Computed effects of mutations in an antibody Fv against an Asp23/Gls24 family protein

The target was an Asp23/Gls24 family envelope stress response protein from Tissierellia, possibly a single domain of it. The surface covered by the starting antibody Fv was largely helical. One part was greasy, formed by Ile17, Met20, Ile21, Met24 and Met95; beside it lay a more polar strip containing Glu28, Glu86, Asn87, Leu90, Lys91 and Glu93. VH lay over the greasy part and reached Glu28, Asn87, Leu90 and Lys91 through CDR-H3, while VL covered the strip from Glu86 to Leu90 and touched Glu93 and Ser97. All structures and binding effects described here came from computation; none was measured in an experiment. Residues are numbered sequentially along each chain.

Target sequence: MNKNKFENGSIKISNDIFYMITAMATIEVEGVKSIVGVPSDAEKINAKNSKKGIEINFLESGIEISVKVSVEYGQKLEEIVKKIQENIKLKVEVMTSIKVLGVNICIESVEK

Starting design: VH: QVQLLESGAVLARPGTSVKISCKASGFVFIMYIMHWVKQRPGQGLEWIGGNSALVERTMYDPKFQGRVTITADTSTSTVFMELSSLRSEDTAVYYCARIGLLPFDYWGQGTLVTVSS VL: DIQMTQSPSSLSASVGDRVTITCKASQDVGYALSWYQQKPEKAPKSLIYYIDSLVDGVPSRFSGSGSGTDYTLTISSLQPEDFATYYCLQIGVNTSTFGGGTKVEIK

Structure prediction before any mutation:
């Protein structure tokens, strides 16, 4: 019997954790300047400030994530969006086991 | 810089247990999954398990289930692997790694565990 | 859980050869498939992540492709430093699985 999985009931995950994982997964992608309204310094990101540029719909079948970003000038936008989406989905699903139904990326600005 | 520093080589007897460690630095430890990977001499890589300290979730390959315990100490940014009921086929190098996420390819130097009578 | 069948298990090649290594999954693995290079007595190093994305600093002669259950690592023109063992890795929610490895040797 695997004691890690069930002995004290189900694992409870605060909704705030999903905002933190999403924020970190977004800013670590090369070419992302910032999440709108969120500090660019990873060590300063917390559950409260990460919500400013991130929306999450919590559904019975999983979650839907939307992120507003500023990207660096000269990036191939389709490629950077794909990398952000892939990294968010992978990191959230592997860390939490919660299914990510979709990730929407809105590029608010391109900055030099 | 990202660094993963594993504990030193271990010589152990069959039937005993070993606990090895991996101290992480240079990144926000709890925001990443830490993995353990086994490699017997001349053999391929085997994924043992992983730990997400943020949500206290641990994952194991069924092959190792019941003999391996992976834990983490967030205050020291250290992940541990304990392997019990040691057998000769447990003689291997054990790597800790932050793999499969961006950025990739942060591996410890490997810990040699030798099981001999 | 997903099984990863990597082929060939070994191959001999000359400098300048095109080398192709395949991994077949027992089921669709999506996009979380990576390729690693390992030299003797060294930890593995990442070459390709998310099927076809080249890790920064990896030579452009390496490429990845595939979808569904079939994935390929290609070295377009083998160089002396490329003689090594190569592994695919599938990353899953509950388990992750390495392929069995492909040793690339000098002919």
């Amino acid at each position: 019997m695997n004691k890690n999985k069930f002995e004290n009931g189900s694992i409870k995950i605060s909704n705030d954790i999903f905002y933190m994982i999403t924020a970190m997964a977004t800013i670590e992608v090369e070419g992302v300047k910032s999440i709108v309204g969120v500090p660019s310094d990873a060590e300063k990101i917390n559950a409260k400030n990460s919500k400013k540029g991130i929306e999450i719909n919590f559904l019975e079948s999983g979650i839907e994530i939307s992120v507003k970003v500023s990207v660096e000038y000269g990036q191939k936008l389709e490629e950077i969006v794909k990398k952000i989406q892939e990294n968010i989905k992978l990191k959230v699903e592997v860390m939490t086991s919660i299914k990510v139904l979709g990730v929407n990326i809105c590029i608010e600005s391109v900055e030099k | 810089q990202v660094q993963l520093l594993e504990s030193g080589a271990v010589l152990a007897r069959p039937g005993t247990s070993v606990k090895i460690s991996c101290k992480a630095s240079g990144f926000v430890f709890i925001m990443y999954i830490m993995h353990w990977v086994k490699q017997r001499p001349g053999q391929g890589l085997e994924w043992i398990g992983g730990n997400s300290a943020l949500v206290e979730r641990t994952m194991y390959d069924p092959k190792f289930q019941g003999r391996v315990t992976i834990t983490a100490d967030t205050s020291t940014s250290t992940v541990f692997m304990e392997l019990s009921s040691l057998r000769s086929e447990d003689t291997a190098v054990y790597y800790c790694a932050r793999i499969g996420l961006l950025p990739f390819d942060y591996w410890g130097q490997g810990t040699l565990v030798t099981v001999s009578s | 859980d997903i099984q990863m069948t990597q082929s060939p298990s070994s191959l001999s090649a000359s400098v300048g050869d095109r080398v192709t290594i395949t991994c077949k999954a027992s089921q669709d693995v999506g996009y979380a498939l990576s390729w690693y290079q390992q030299k003797p007595e060294k930890a593995p190093k990442s070459l390709i992540y998310y099927i076809d994305s080249l890790v920064d600093g990896v030579p452009s002669r390496f490429s990845g492709s595939g979808s569904g259950t079939d994935y390929t690592l290609t070295i377009s023109s083998l160089q002396p430093e490329d003689f090594a063992t190569y592994y695919c890795l599938q990353i899953g929610v509950n388990t992750s699985t390495f392929g069995g490895g492909t040793k690339v040797e000098i002919k």

The first variant carried M31I and V55L in VH with Y31D and Y50R in VL. VH Met31 had rested on target Met20, Ile21 and Met24, its backbone hydrogen-bonding to Lys91, and Val55 had touched Ile13, Ile17 and Thr96. VL Tyr31 had bonded to the backbone of Glu86 and Leu90, and Tyr50 to Asn87. The variant was strongly inferior by the score, and the starting design remained the current lead. No reliable placement was predicted, so the contacts cannot explain the result or separate the four mutations.

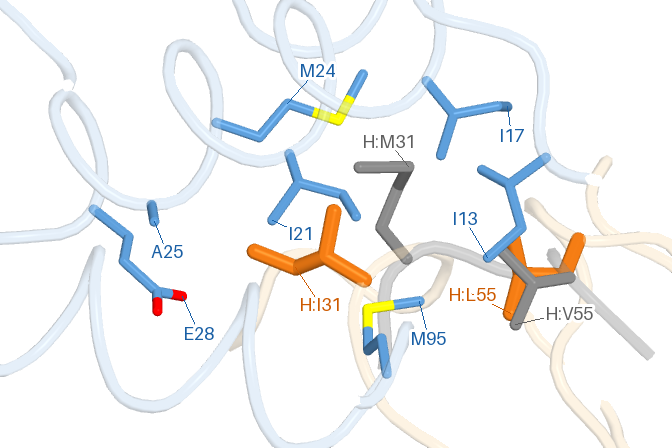
Close-up of VH M31I and V55L, with the old side chains gray, the new ones orange and target residues including Ile17, Ile21 and Met24 blue. Only one of the repeated predictions is pictured each time, with dashes for its possible hydrogen bonds; the text follows the consensus of the predictions, so the two can differ.

The next variant combined VH L54S with VL Y31H, Y49Q and S53G. Leu54 had been buried against target Ile17, Ile21 and Met95; VL Tyr49 and Ser53 had only grazed Lys83. The predicted effect was strongly negative, and the lead was unchanged. Ser54 kept only Ile17, and His31 still bonded to Glu86. The small, polar serine probably filled the greasy surface poorly, though the other mutations may have contributed.

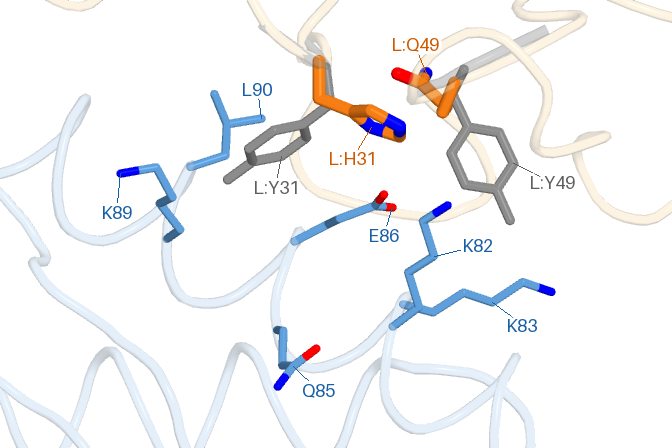
Close-up of VL Y31H and Y49Q near target Lys83, Glu86 and Leu90.

VH Y32Q was then paired with VL Y49H. Tyr32, in CDR-H1, had hydrogen-bonded to target Glu28. By the score the variant was level with the current lead, which was kept. Gln32 made only slight contact with Glu28, Lys91 and Met95, while Ile99, Gly100 and Leu101 of CDR-H3 gained contacts. Those gains may have offset the lost hydrogen bond.

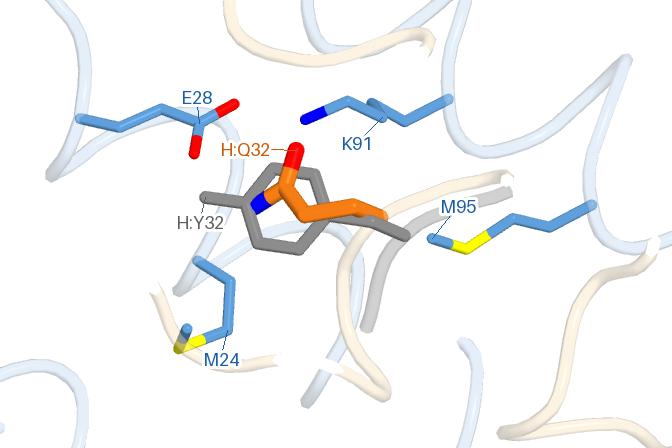
Close-up of VH Y32Q with target Met24, Glu28, Lys91 and Met95.

Another variant joined VH T58L and L101D with VL A32V and S53D. Leu101, in CDR-H3, had lain against target Leu90 and Lys91, and VL Ala32 against Leu90; Thr58 had no steady contact. This variant was far inferior by the score and was not carried forward. Asp101 now sat against Glu28, and VL Asp53 came near Glu86. Repulsion between like charges is a plausible reason, at either position or both.

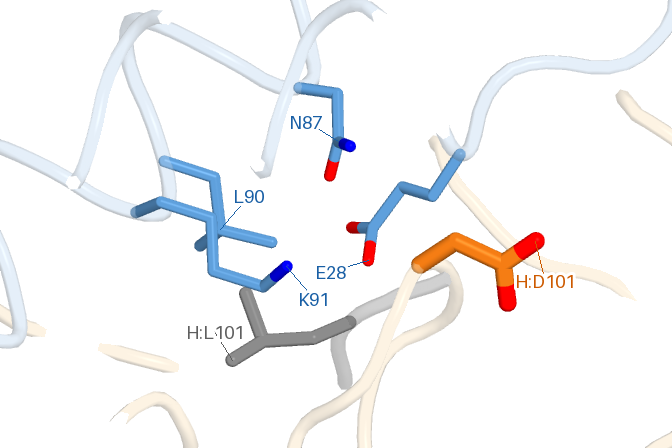
Close-up of VH L101D with target Glu28, Asn87, Leu90 and Lys91.

Two VH mutations followed, S52A and L101V. Ser52, in CDR-H2, had touched target Met95, and Leu101 had its contacts with Leu90 and Lys91. The predicted effect was positive, and both mutations were carried forward in a new lead. Ala52 still met Met95, while Val101 merely brushed Asn87. Losing a polar group beside a greasy methionine may have helped, but the contacts do not account for the gain, and the pair was not separated.

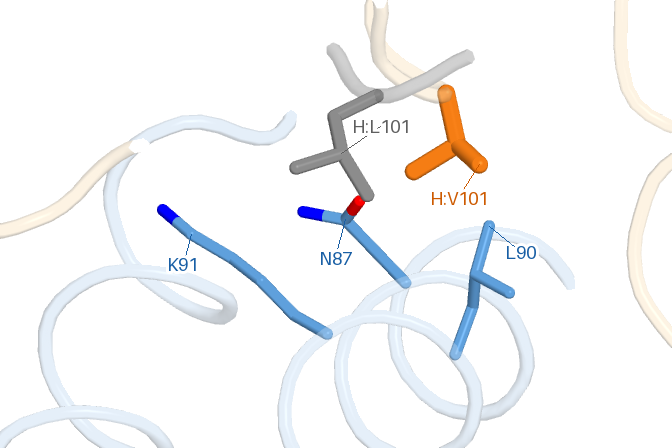
Close-up of VH L101V with target Asn87, Leu90 and Lys91.

On this lead, VH Y32F was combined with VL Y50G, D52M and G92S. Tyr32 both bonded to and lay against target Glu28; VL Tyr50 touched Glu86, Asn87 and Leu90, with a hydrogen bond to Asn87. Asp52 and Gly92 had marginal contacts. The variant was inferior by the score, and the lead stood. Phe32 stayed against Glu28 without the hydrogen bond, and Gly50 touched nothing steadily. The loss of the Tyr50 side chain is a likely contributor, since glycine offers none to replace it.

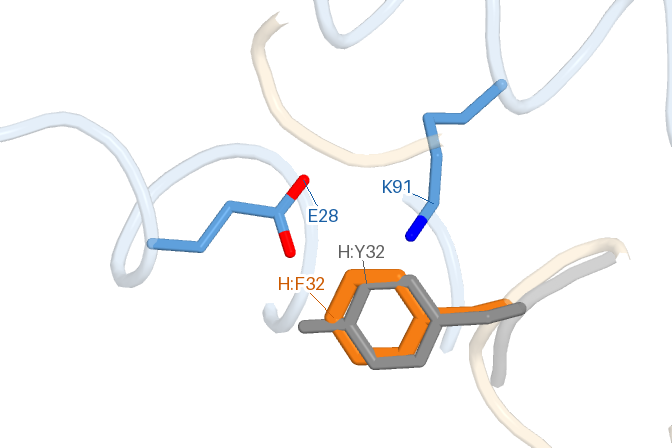
Close-up of VH Y32F with target Glu28 and Lys91.

The following variant held VH M31F and L54Y with VL D52R and I91D. Met31 and Leu54 occupied the greasy surface as before, whereas VL Asp52 and Ile91 only skimmed target Lys82 and Val94. A large negative effect was predicted, leaving the lead in place. Phe31 kept Met20 and Met24 but lost Ile21 and the backbone bond to Lys91; Tyr54 met Ile17, Met20 and Ile21 but not Met95. The bulkier, more polar tyrosine may have fitted less well than leucine, although the VL changes confuse the picture.

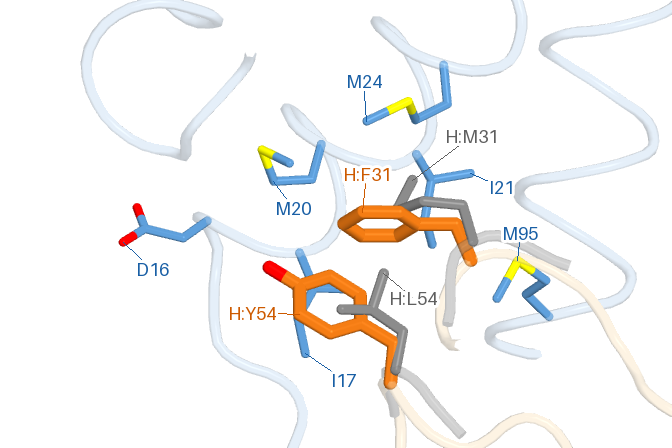
Close-up of VH M31F and L54Y with target Ile17, Met20, Ile21, Met24 and Met95.

Next came VH R57D with VL G92W. The Arg57 side chain, in CDR-H2, had hydrogen-bonded to the backbone of target Val94, and VL Gly92 had lightly touched the same residue. The outcome was strongly inferior by the score, so neither mutation was kept. Asp57 formed a salt bridge with Lys5 instead, and contacts of VH Ala52 and VL Ala32 and Tyr50 disappeared. The new ion pair evidently did not make up for the losses; reversing the charge and adding a bulky tryptophan are both possible causes.

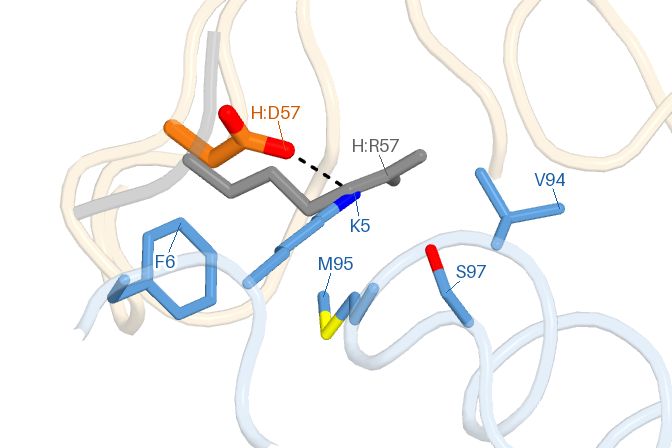
Close-up of VH R57D with target Lys5, Val94, Met95 and Ser97.

Two VL mutations, D56I and G92R, were tried together. Asp56, in CDR-L2, had sat near the like-charged target Glu30. The predicted effect was strongly negative, and the lead was unchanged. Ile56 just reached Glu30, Arg92 still only grazed Val94, and VH Val28 lost Glu43. These modest shifts do not explain so large a drop.

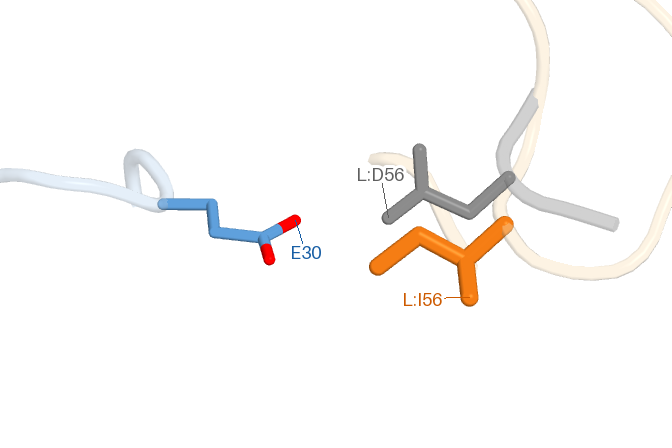
Close-up of VL D56I with target Glu30.

VH I30R and V55T were paired next. Ile30 had barely reached target Met95, and Val55 had lain against Ile17. By the score the variant matched the lead, which was retained. Thr55 gained a side-chain hydrogen bond to the backbone of Met95, and Met59 reached Val94, but VH Met31 and VL Ala32 and Tyr50 lost contacts. Gains and losses may have balanced.

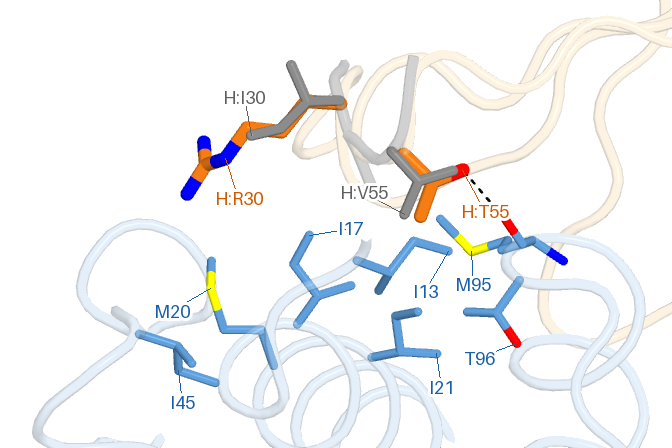
Close-up of VH V55T and I30R with target Ile17, Met20, Ile45 and Met95.

VH M31F returned, now with VL I51V, a position without steady target contact. Met31 still had its greasy contacts and its backbone bond to Lys91. The predicted effect was neutral, and the lead stayed as it was. Phe31 again touched target Met20 and Met24 without that bond. A large aromatic side chain seems an acceptable substitute for methionine here, which shifts suspicion for the earlier M31F variant towards its other mutations.

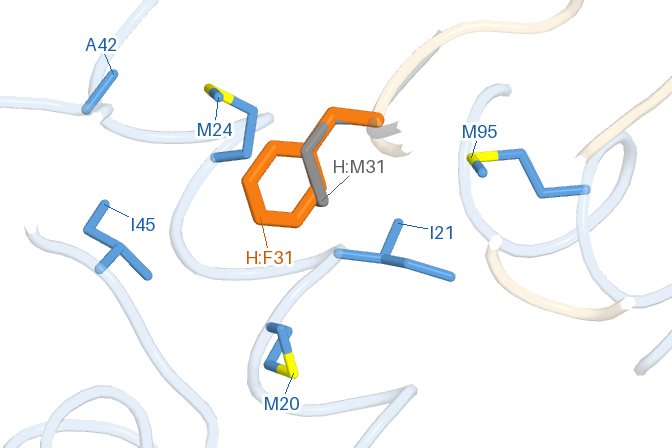
Close-up of VH M31F with target Met20, Ile21, Met24 and Ile45.

VH Y32N was then joined to VL I91M. Tyr32 had its bond to target Glu28, and Ile91 its faint contact with Val94. The variant proved inferior by the score and was set aside. Asn32 made no steady contact, while Met91 gained Leu90; VL Ala32 and Tyr50 lost contacts. Asparagine is probably too short to replace tyrosine, though the VL change may also have mattered.

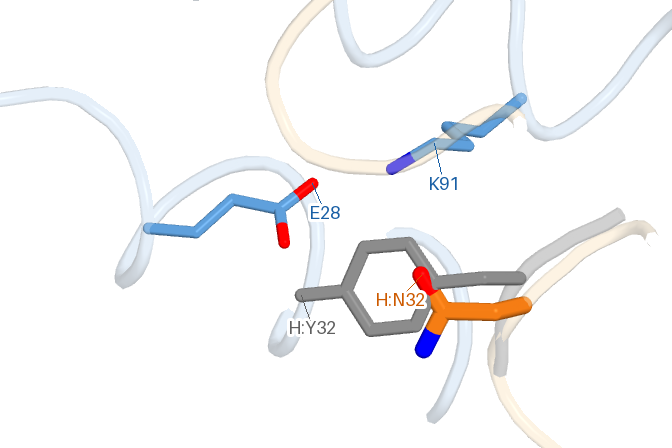
Close-up of VH Y32N with target Glu28 and Lys91.

A broader variant carried VH R57Y with VL Y31V, D56G and I91A. Arg57 had its bond to the backbone of target Val94, and VL Tyr31 rested on Lys89 and Leu90. The predicted effect was strongly negative, and the lead remained. As the modelled placement was unreliable, no new contacts can be interpreted and no single mutation blamed.

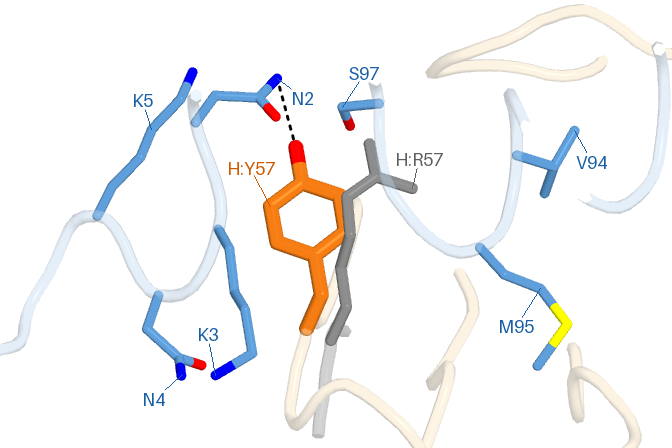
Close-up of VH R57Y with target Lys5, Val94, Met95 and Ser97.

Four VH mutations came together next: I30R, M31F, V55T and P103E. The first three positions had the contacts already described, and Pro103 had none that were steady. This variant was superior by the score, and all four mutations entered the new lead. Phe31 met target Met24 and Ile45, Thr55 bonded to the backbone of Met95, and Arg57, Met59 and Val101 gained contacts, while VL Tyr31 and Ala32 lost some. The added greasy and polar contacts may explain the gain. Glu103 touched nothing steadily, and its share is unknown.

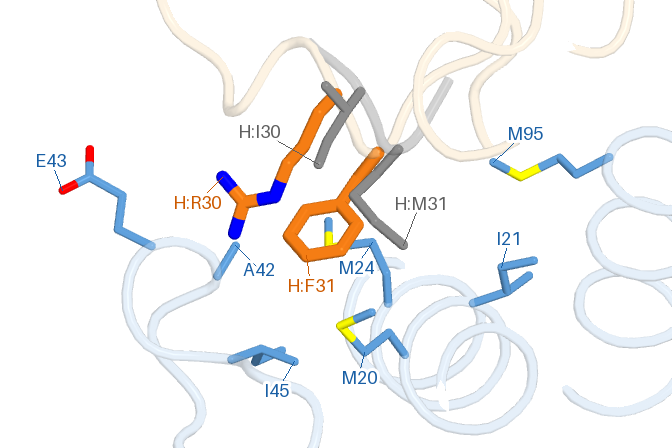
Close-up of VH M31F and I30R with target Met24, Glu43, Ile45 and Met95.

VH R30K and VL D56Y were tested on that lead. Arg30 had brushed target Glu43 and Ile45, and Asp56 was still near Glu30. The score showed no real difference, so neither mutation was adopted. Lys30 grazed Met95, and Tyr56 had no steady contact. Lysine preserves arginine's positive charge, which fits the neutral result.

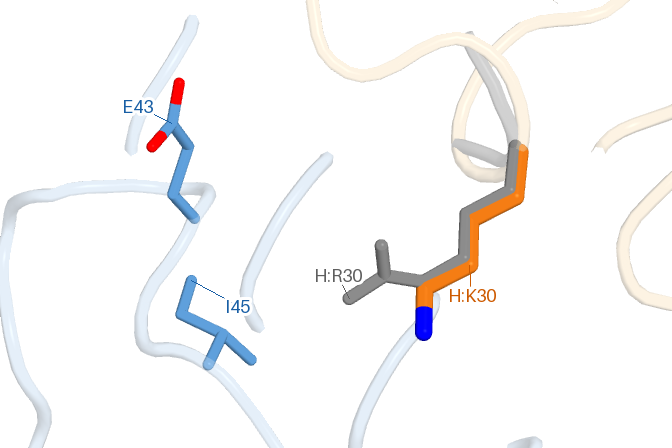
Close-up of VH R30K with target Glu43 and Ile45.

VH A52F was combined with VL S53D. Ala52 had touched target Met95, and Ser53 had hydrogen-bonded to Lys83. The variant was far inferior by the score, and the lead held. Phe52 reached Ile21 and Met95, but Leu54 lost Met95; Asp53 formed a salt bridge with Lys83. The bulk of phenylalanine probably disturbed its neighbours, despite the added contacts.

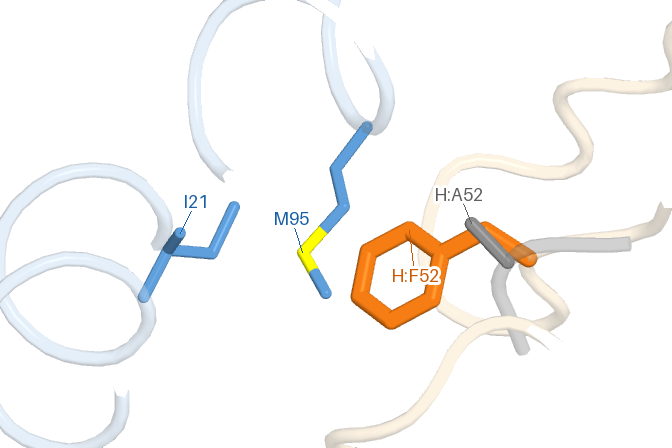
Close-up of VH A52F with target Ile21 and Met95.

The best design overall was therefore the lead carrying S52A, L101V, I30R, M31F, V55T and P103E, all in VH. It was predicted to be far superior to the starting design.

Final design: VH: QVQLLESGAVLARPGTSVKISCKASGFVFRFYIMHWVKQRPGQGLEWIGGNAALTERTMYDPKFQGRVTITADTSTSTVFMELSSLRSEDTAVYYCARIGVLEFDYWGQGTLVTVSS VL: DIQMTQSPSSLSASVGDRVTITCKASQDVGYALSWYQQKPEKAPKSLIYYIDSLVDGVPSRFSGSGSGTDYTLTISSLQPEDFATYYCLQIGVNTSTFGGGTKVEIK

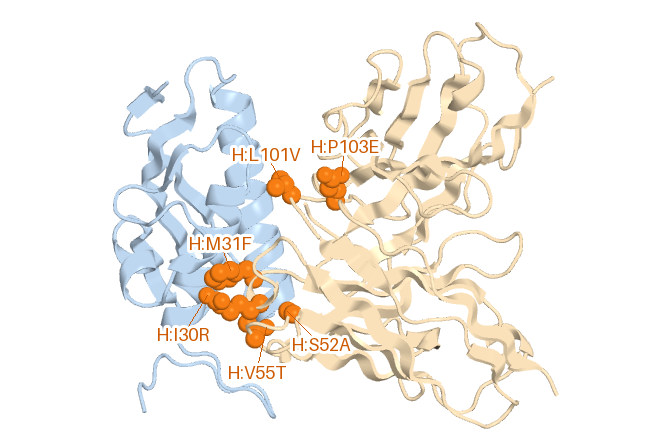
The whole final complex, with the target pale blue, the binder pale orange and the side chains that differ from the start shown as orange spheres.

Taken together, the predictions favored a VH that covers the greasy surface with well-fitted side chains. Position 54 favored leucine: serine and tyrosine both appeared only in strongly inferior combinations. Position 31 accepted methionine or phenylalanine, and position 52 favored small alanine over bulky phenylalanine. Threonine at 55 was tolerated and could bond to the backbone of target Met95. Arg57 was best kept, since both replacements accompanied large losses. At 101, a small greasy valine was favored, and an acid facing Glu28 was best avoided. Tyr32 was the safest choice at its position, although glutamine was neutral in one pairing.

In VL, the predictions favored keeping Tyr31 and Tyr50 along the strip from Lys82 to Leu90, Ser53 beside Lys83, and Gly92 without a side chain. Every replacement tried at these four positions belonged to an inferior variant, but always alongside other mutations, so these lessons remain tentative.